Substitutions in a minibinder against dethiobiotin synthetase BioD

A tyrosine on an exposed β-strand, next to the C-terminal helix, marked the site on the target, the gammaproteobacterial ATP-dependent dethiobiotin synthetase BioD. All structures and binding outcomes described here were computed predictions, not measurements.

Target sequence: MNHAWTPTGLFVTATDTGTGKTTLASQLAAALHARGSCVRVRKPVESGCAHDEDGNLLPADALALQRAAGERESLEAVAPYRLSAALSPARAAALEGISLTLDKLERACLVGGRQGDFLLVEGAGGFYSPLASDGLNADLASRLRLPLLILAPDRLGVIGHVLLTLEAAARRGLDVAGVVLNRLPDPERPAQLDNATELSALTPDTPLYSVADTDGMAPLAAALAEHLIR

Starting binder, 86 residues: MLREEFILERKGVEYSAVVLRFKNEKGNWVLELRVFPTDDPENVVFQFVGDSKDFQWNTVHFSLAIFREYFGPSLDEEEFLRRVGR

Co-folded model of the target and the binder:
Amino acid sequence: MNHAWTPTGLFVTATDTGTGKTTLASQLAAALHARGSCVRVRKPVESGCAHDEDGNLLPADALALQRAAGERESLEAVAPYRLSAALSPARAAALEGISLTLDKLERACLVGGRQGDFLLVEGAGGFYSPLASDGLNADLASRLRLPLLILAPDRLGVIGHVLLTLEAAARRGLDVAGVVLNRLPDPERPAQLDNATELSALTPDTPLYSVADTDGMAPLAAALAEHLIR
Amino acid sequence: MLREEFILERKGVEYSAVVLRFKNEKGNWVLELRVFPTDDPENVVFQFVGDSKDFQWNTVHFSLAIFREYFGPSLDEEEFLRRVGR
Repeated sequence: MNHAWTPTGLFVTATDTGTGKTTLASQLAAALHARGSCVRVRKPVESGCAHDEDGNLLPADALALQRAAGERESLEAVAPYRLSAALSPARAAALEGISLTLDKLERACLVGGRQGDFLLVEGAGGFYSPLASDGLNADLASRLRLPLLILAPDRLGVIGHVLLTLEAAARRGLDVAGVVLNRLPDPERPAQLDNATELSALTPDTPLYSVADTDGMAPLAAALAEHLIR
Repeated sequence: MLREEFILERKGVEYSAVVLRFKNEKGNWVLELRVFPTDDPENVVFQFVGDSKDFQWNTVHFSLAIFREYFGPSLDEEEFLRRVGR
């Protein structure tokens, strides 16, 4: 296949839902945009959208990405598939009678792209979560050939989830740009829990970041943007 | 193994930023950055571990970019580069 655009970019995924993907992806998009990159943000399908007063679906994640990238592209470019049900996109689409395939999602990610643009795609749920009728987030990332930025909650038990996700990425030949351990509120956190140290010993070749402070996401995003443009 | 410690201030709070460089079991240089309040070292607020296999200056400059964004006004960037990677 001969396309004018073979994307450079990142696929932002996670070990699970609710790990901070949109926060980091938005801050990364803003950092890339501020540095003069033509960043193309995509949340090609978003489920669980609220309705506005006119009955239009409001994709919160896609809107945050669009704003962060400087509002250069329409919401339709960022998130053409918007679904009401708060379920996996594959399930939500089935319930709503919408045909959702990996081909459609891949095309949605690539529309309007030009040589030199940076493609930033945010997945839905975790890496192995269903995304379309015919595949997972992992399958979209594979089709796009994008390296992964993997978010995970910095809680007891996360190491196994990260290792399984890394094995899945390796099986598919996808590079991992990094794993981000995000310390979300956790009243039951053991005092001496140190997932970052344990994980770095188990996977020493994988870039590892740990943030315990929402202010830490912005420096991480800025440093990542600076590294990625080089 | 290199170990450098910087004492920096952010929003009136004193932080320690510790940079380690060491060889991993594959013989690749690794850079680790830990940032924590100086009087509360168990409260690590930021940590980065990066392999310098491809280019040592990438991980040093990545760490500098973190320091710049997190500690900007209190950071002496020339001293950082001199001690960590130059």

Strand 4 of the binder paired with the target strand through backbone hydrogen bonds to L208, S210 and A212. Binder F48 and F62 rested against the tyrosine, target Y209, while binder helix 1 lay along target P219, A222 and A223.

Candidate 1. Relative to the starting design, F46->S with Q47->T was predicted to disfavor complex formation. On strand 4, F46 had packed against target V211, and Q47 had paired with the backbone of target S210. The variant could not be placed reliably. Losing the aromatic ring was a plausible cause, but the two substitutions were not separated.

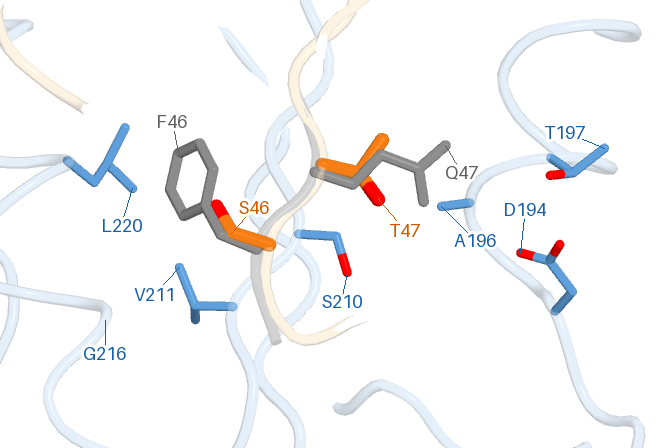
F46->S and Q47->T near target S210 and V211, with old side chains in gray, new ones in orange and target residues in blue. Each close-up shows one of several predicted models, with close polar atoms joined by dashes; the text counts only contacts that most of the models share.

Candidate 2. For the Y70->E variant, predicted affinity declined. Y70, on helix 1, had covered target P219, and no dependable binding mode emerged for the glutamate variant. Aromatic rings stack well on proline, so a carboxylate was probably a poor replacement.

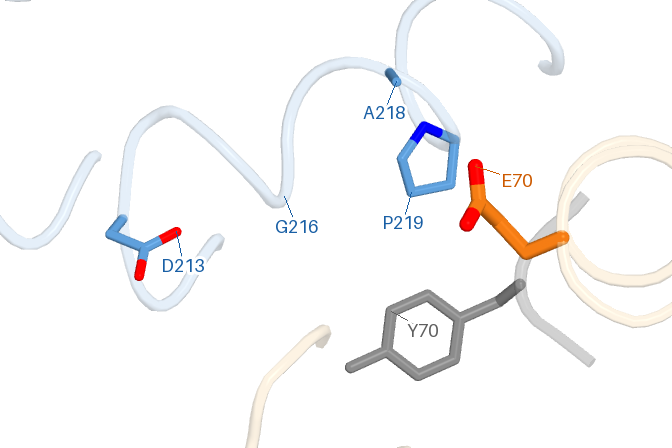
Y70->E near target G216 and P219.

Candidate 3. With F48->W and V49->L in place, the modelled binder matched the starting design, which was retained. On strand 4, W48 met target Y209 as phenylalanine had. L49 kept its contacts with target L208 and S200 and also reached A196. The larger hydrophobic residues apparently fitted without net benefit.

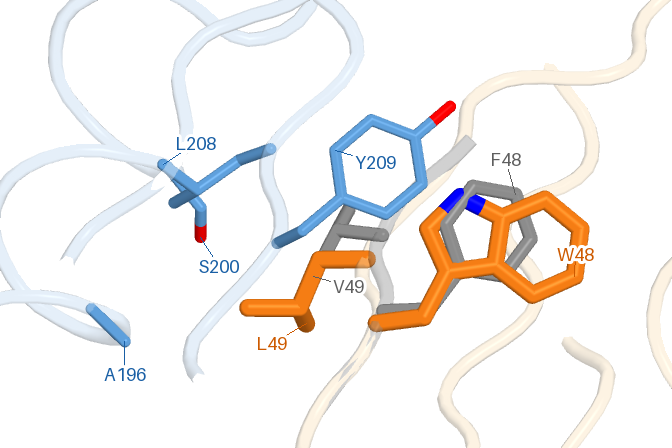
F48->W and V49->L with target A196, S200, L208 and Y209.

Candidate 4. Compared with the starting design, K11->Y with I66->H was predicted to disfavor binding strongly. Loop residue K11 had formed a salt bridge with target D215, and I66 on helix 1 had touched target A223. The variant's placement was uncertain. The lost charge, a polar ring in a nonpolar patch, or both could have been responsible.

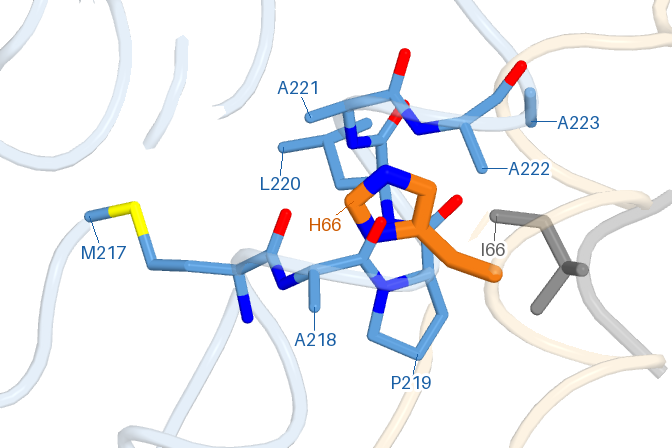
I66->H, overlaid on the earlier design's pose, near target P219, L220 and A223.

Candidate 5. For D51->E, computed affinity improved, and this became the best design so far. Either acid at this strand 4 position sat near the like charge of target D205. Elsewhere, binder F62 lost contact with target L224, and binder E69 lost its salt bridge to target R35. These changes did not explain the gain.

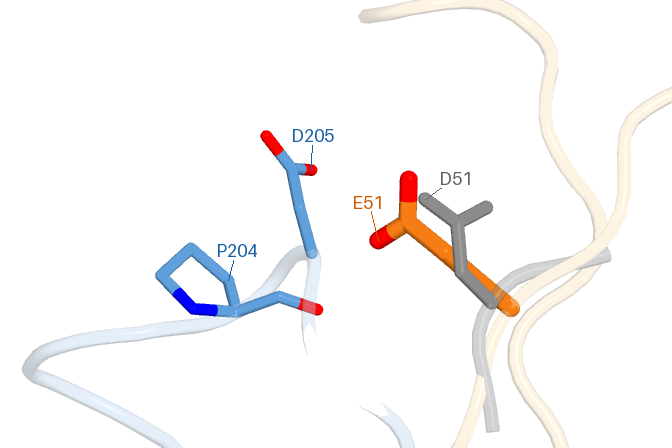
D51->E beside target P204 and D205.

Candidate 6. With G50->Y in place, the binder was predicted to far outperform the best design so far, and the substitution was kept. Glycine on strand 4 had only grazed target P207, whereas tyrosine lay across the target loop at D205, T206 and P207. The ring probably filled unused space, and may also have steadied the strand. Binder R34 gained a salt bridge to target D194, although binder E32 also approached that acid. Binder K26 traded its salt bridge with target D205 for a hydrogen bond to the backbone of target A201, and the unfavorable charge pairing of binder E51 with D205 disappeared.

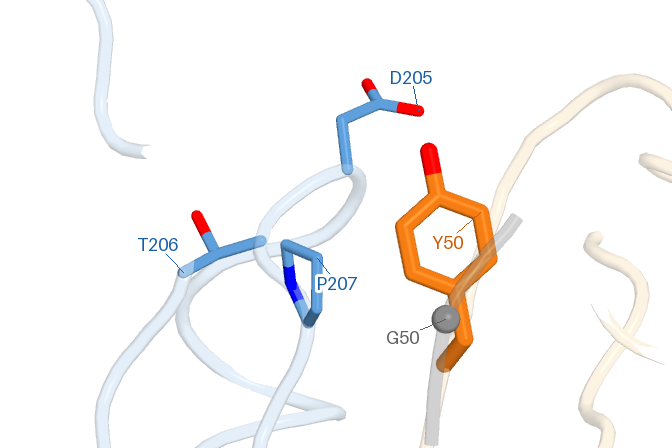
G50->Y with target D205, T206 and P207.

Candidate 7. Relative to the best design so far, V45->F with F46->Q appeared to disfavor the modelled complex. F45 preserved the backbone bond to target A212 but not valine's packing there. Q46 only skimmed target V211 and L220, where phenylalanine had been seated. Binder I66 also lost its packing, and binder K11 its salt bridge. As in candidate 1, a polar residue at position 46 was a likely but unisolated cause.

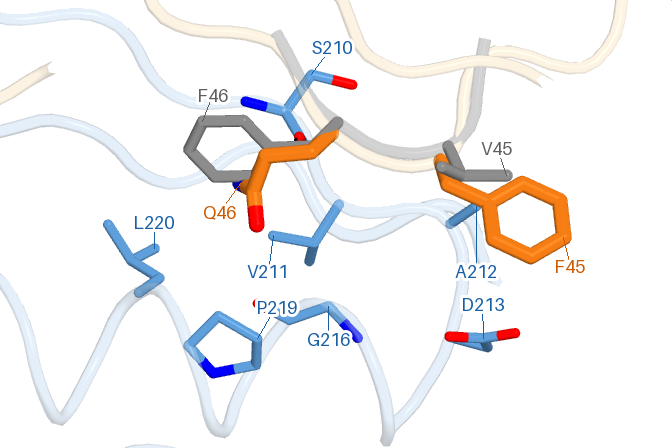
V45->F and F46->Q near target V211, A212 and L220.

Candidate 8. For the I66->F variant, predicted affinity held steady, and the substitution was set aside. Isoleucine had contacted target L220 and A223, while phenylalanine contacted P219 and L220. One nonpolar contact seemed to replace another of similar value.

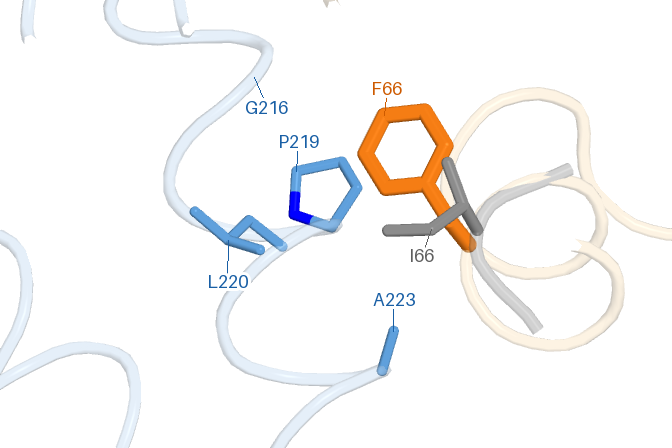
I66->F with target P219, L220 and A223.

Candidate 9. With N58->W and I66->F together, the modelled binder outperformed the best design so far, and both were carried forward. N58 on helix 1 had lacked a consistent partner, but tryptophan bridged target P207 and H227. F66 again met target P219 and L220. Binder F48 and F62 gave up their contacts with P207 and H227, respectively. Because I66->F alone had been neutral, the gain most likely came from the reach of the indole ring, at least alongside F66.

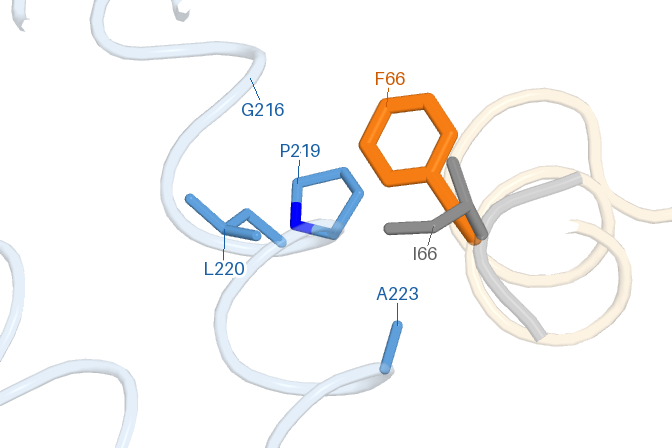
I66->F near target G216, P219, L220 and A223.

Candidate 10. Against the best design so far, Q47->K was predicted to leave complex formation unaffected, and was not kept. Glutamine had hydrogen-bonded to target D194 and T197. Lysine retained the T197 bond, touched target A196 and formed a salt bridge with D194. Binder R34 lost its own bridge to D194, which may have cancelled any benefit.

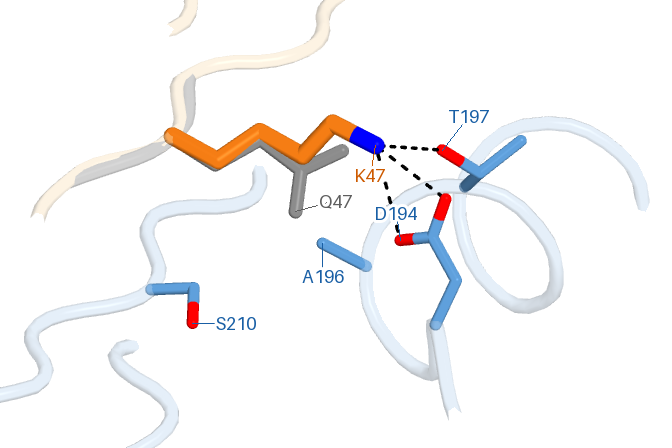
Q47->K with target D194, A196, T197 and S210.

Candidate 11. For F62->W, computed affinity was essentially unchanged, so phenylalanine stayed. Both rings reached from helix 1 to target Y209, L220 and A223. Tryptophan contacted target H227 in place of L224, apparently an even exchange.

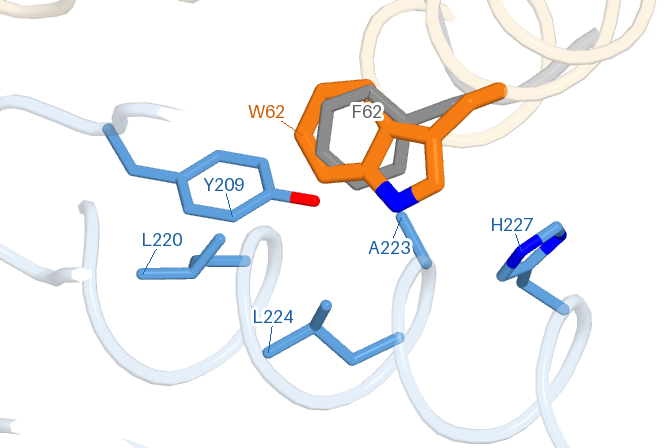
F62->W among target Y209, L220, A223, L224 and H227.

Candidate 12. With F62->M in place, the binder matched the best design so far in predicted binding and did not replace it. Methionine kept target Y209, A223 and L224, and exchanged L220 for H227. This patch seemed to accept a large hydrophobic side chain with or without a ring.

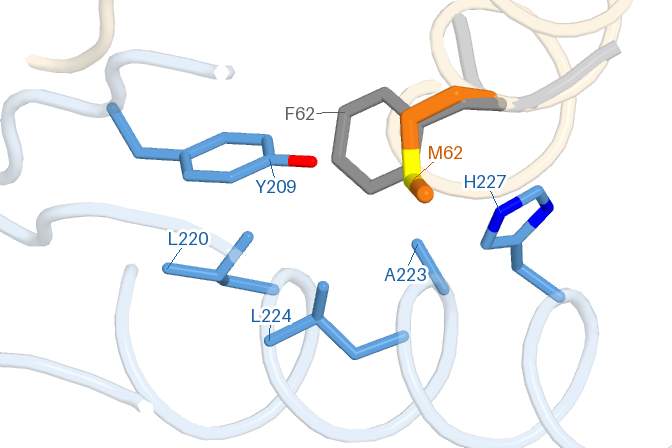
F62->M among target Y209, L220, A223, L224 and H227.

Candidate 13. Relative to the best design so far, D54->R had no evident effect on predicted binding and was not adopted. Neither residue at this loop position engaged the target consistently, which probably explained why reversing the charge mattered little.

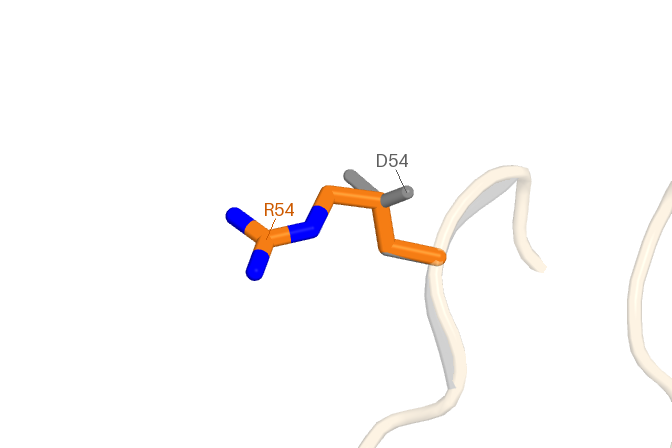
D54->R, with no target residue close enough to be drawn.

Candidate 14. For the variant combining Q47->Y and W58->V, expected affinity declined, and neither was kept. Y47 maintained strand pairing and leaned on target A196 and L208, but lacked the hydrogen bonds to D194 and T197. V58 lost target P207 and scarcely reached H227. Binder R34 also lost its bridge to target D194. Either substitution could have contributed.

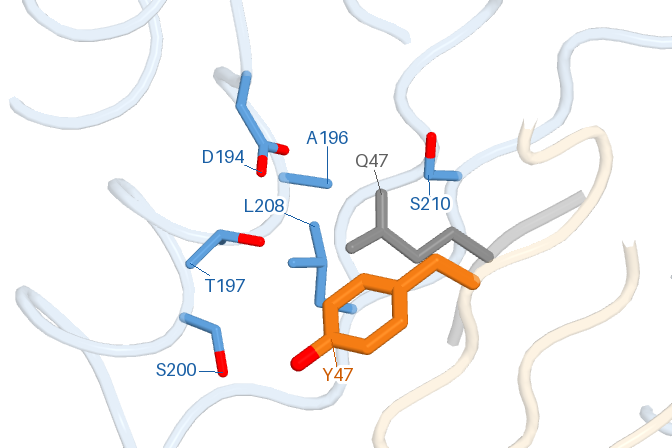
Q47->Y near target D194, A196, T197 and L208.

Candidate 15. With R10->N in place, the modelled binder ranked level with the best design so far, which was retained. On strand 1, arginine had formed a salt bridge with target D215, whereas asparagine made no lasting contact. Binder K11, another partner of D215, may have made that bridge dispensable.

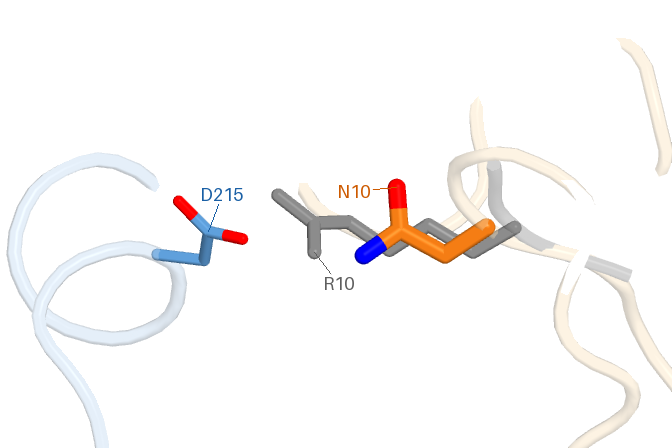
R10->N near target D215.

The best design overall was candidate 9, which carried G50->Y, D51->E, N58->W and I66->F. It had a confidently modelled interface and was predicted to bind far better than the starting design.

Final sequence: MLREEFILERKGVEYSAVVLRFKNEKGNWVLELRVFPTDDPENVVFQFVYESKDFQWWTVHFSLAFFREYFGPSLDEEEFLRRVGR

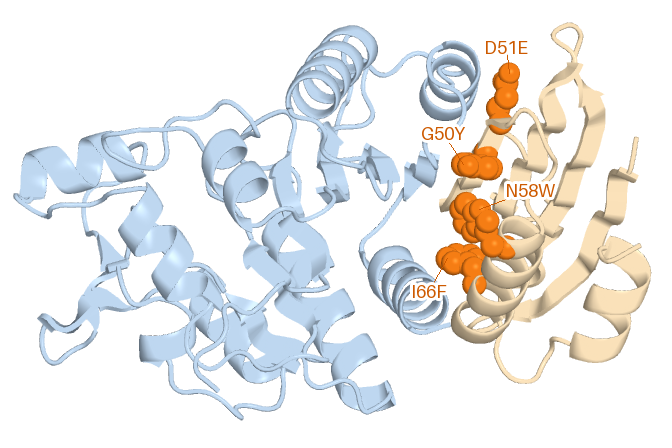
The final complex, with the target in pale blue, the binder in pale orange and side chains that differ from the start as orange spheres.

The predictions favored a binder strand paired with target L208 to A212 and flanked by large nonpolar side chains. The clearest gains came from aromatic residues around target P207, namely binder Y50 and, alongside F66, W58. Glutamate was preferred to aspartate at binder position 51, for unclear reasons. Against target Y209 and the neighboring helix, hydrophobic bulk appeared to matter more than identity: binder position 48 accepted F or W, position 62 accepted F, W or M, and position 66 accepted I or F. Position 47 suited a long polar residue, Q or K, facing target D194 and T197, while the charges at binder positions 10 and 54 mattered little.

The predictions argued against replacing binder Y70, over target P219, with an acid. On the less certain evidence of paired substitutions, they also disfavored polar residues at binder positions 46 and 66, and valine in place of W58.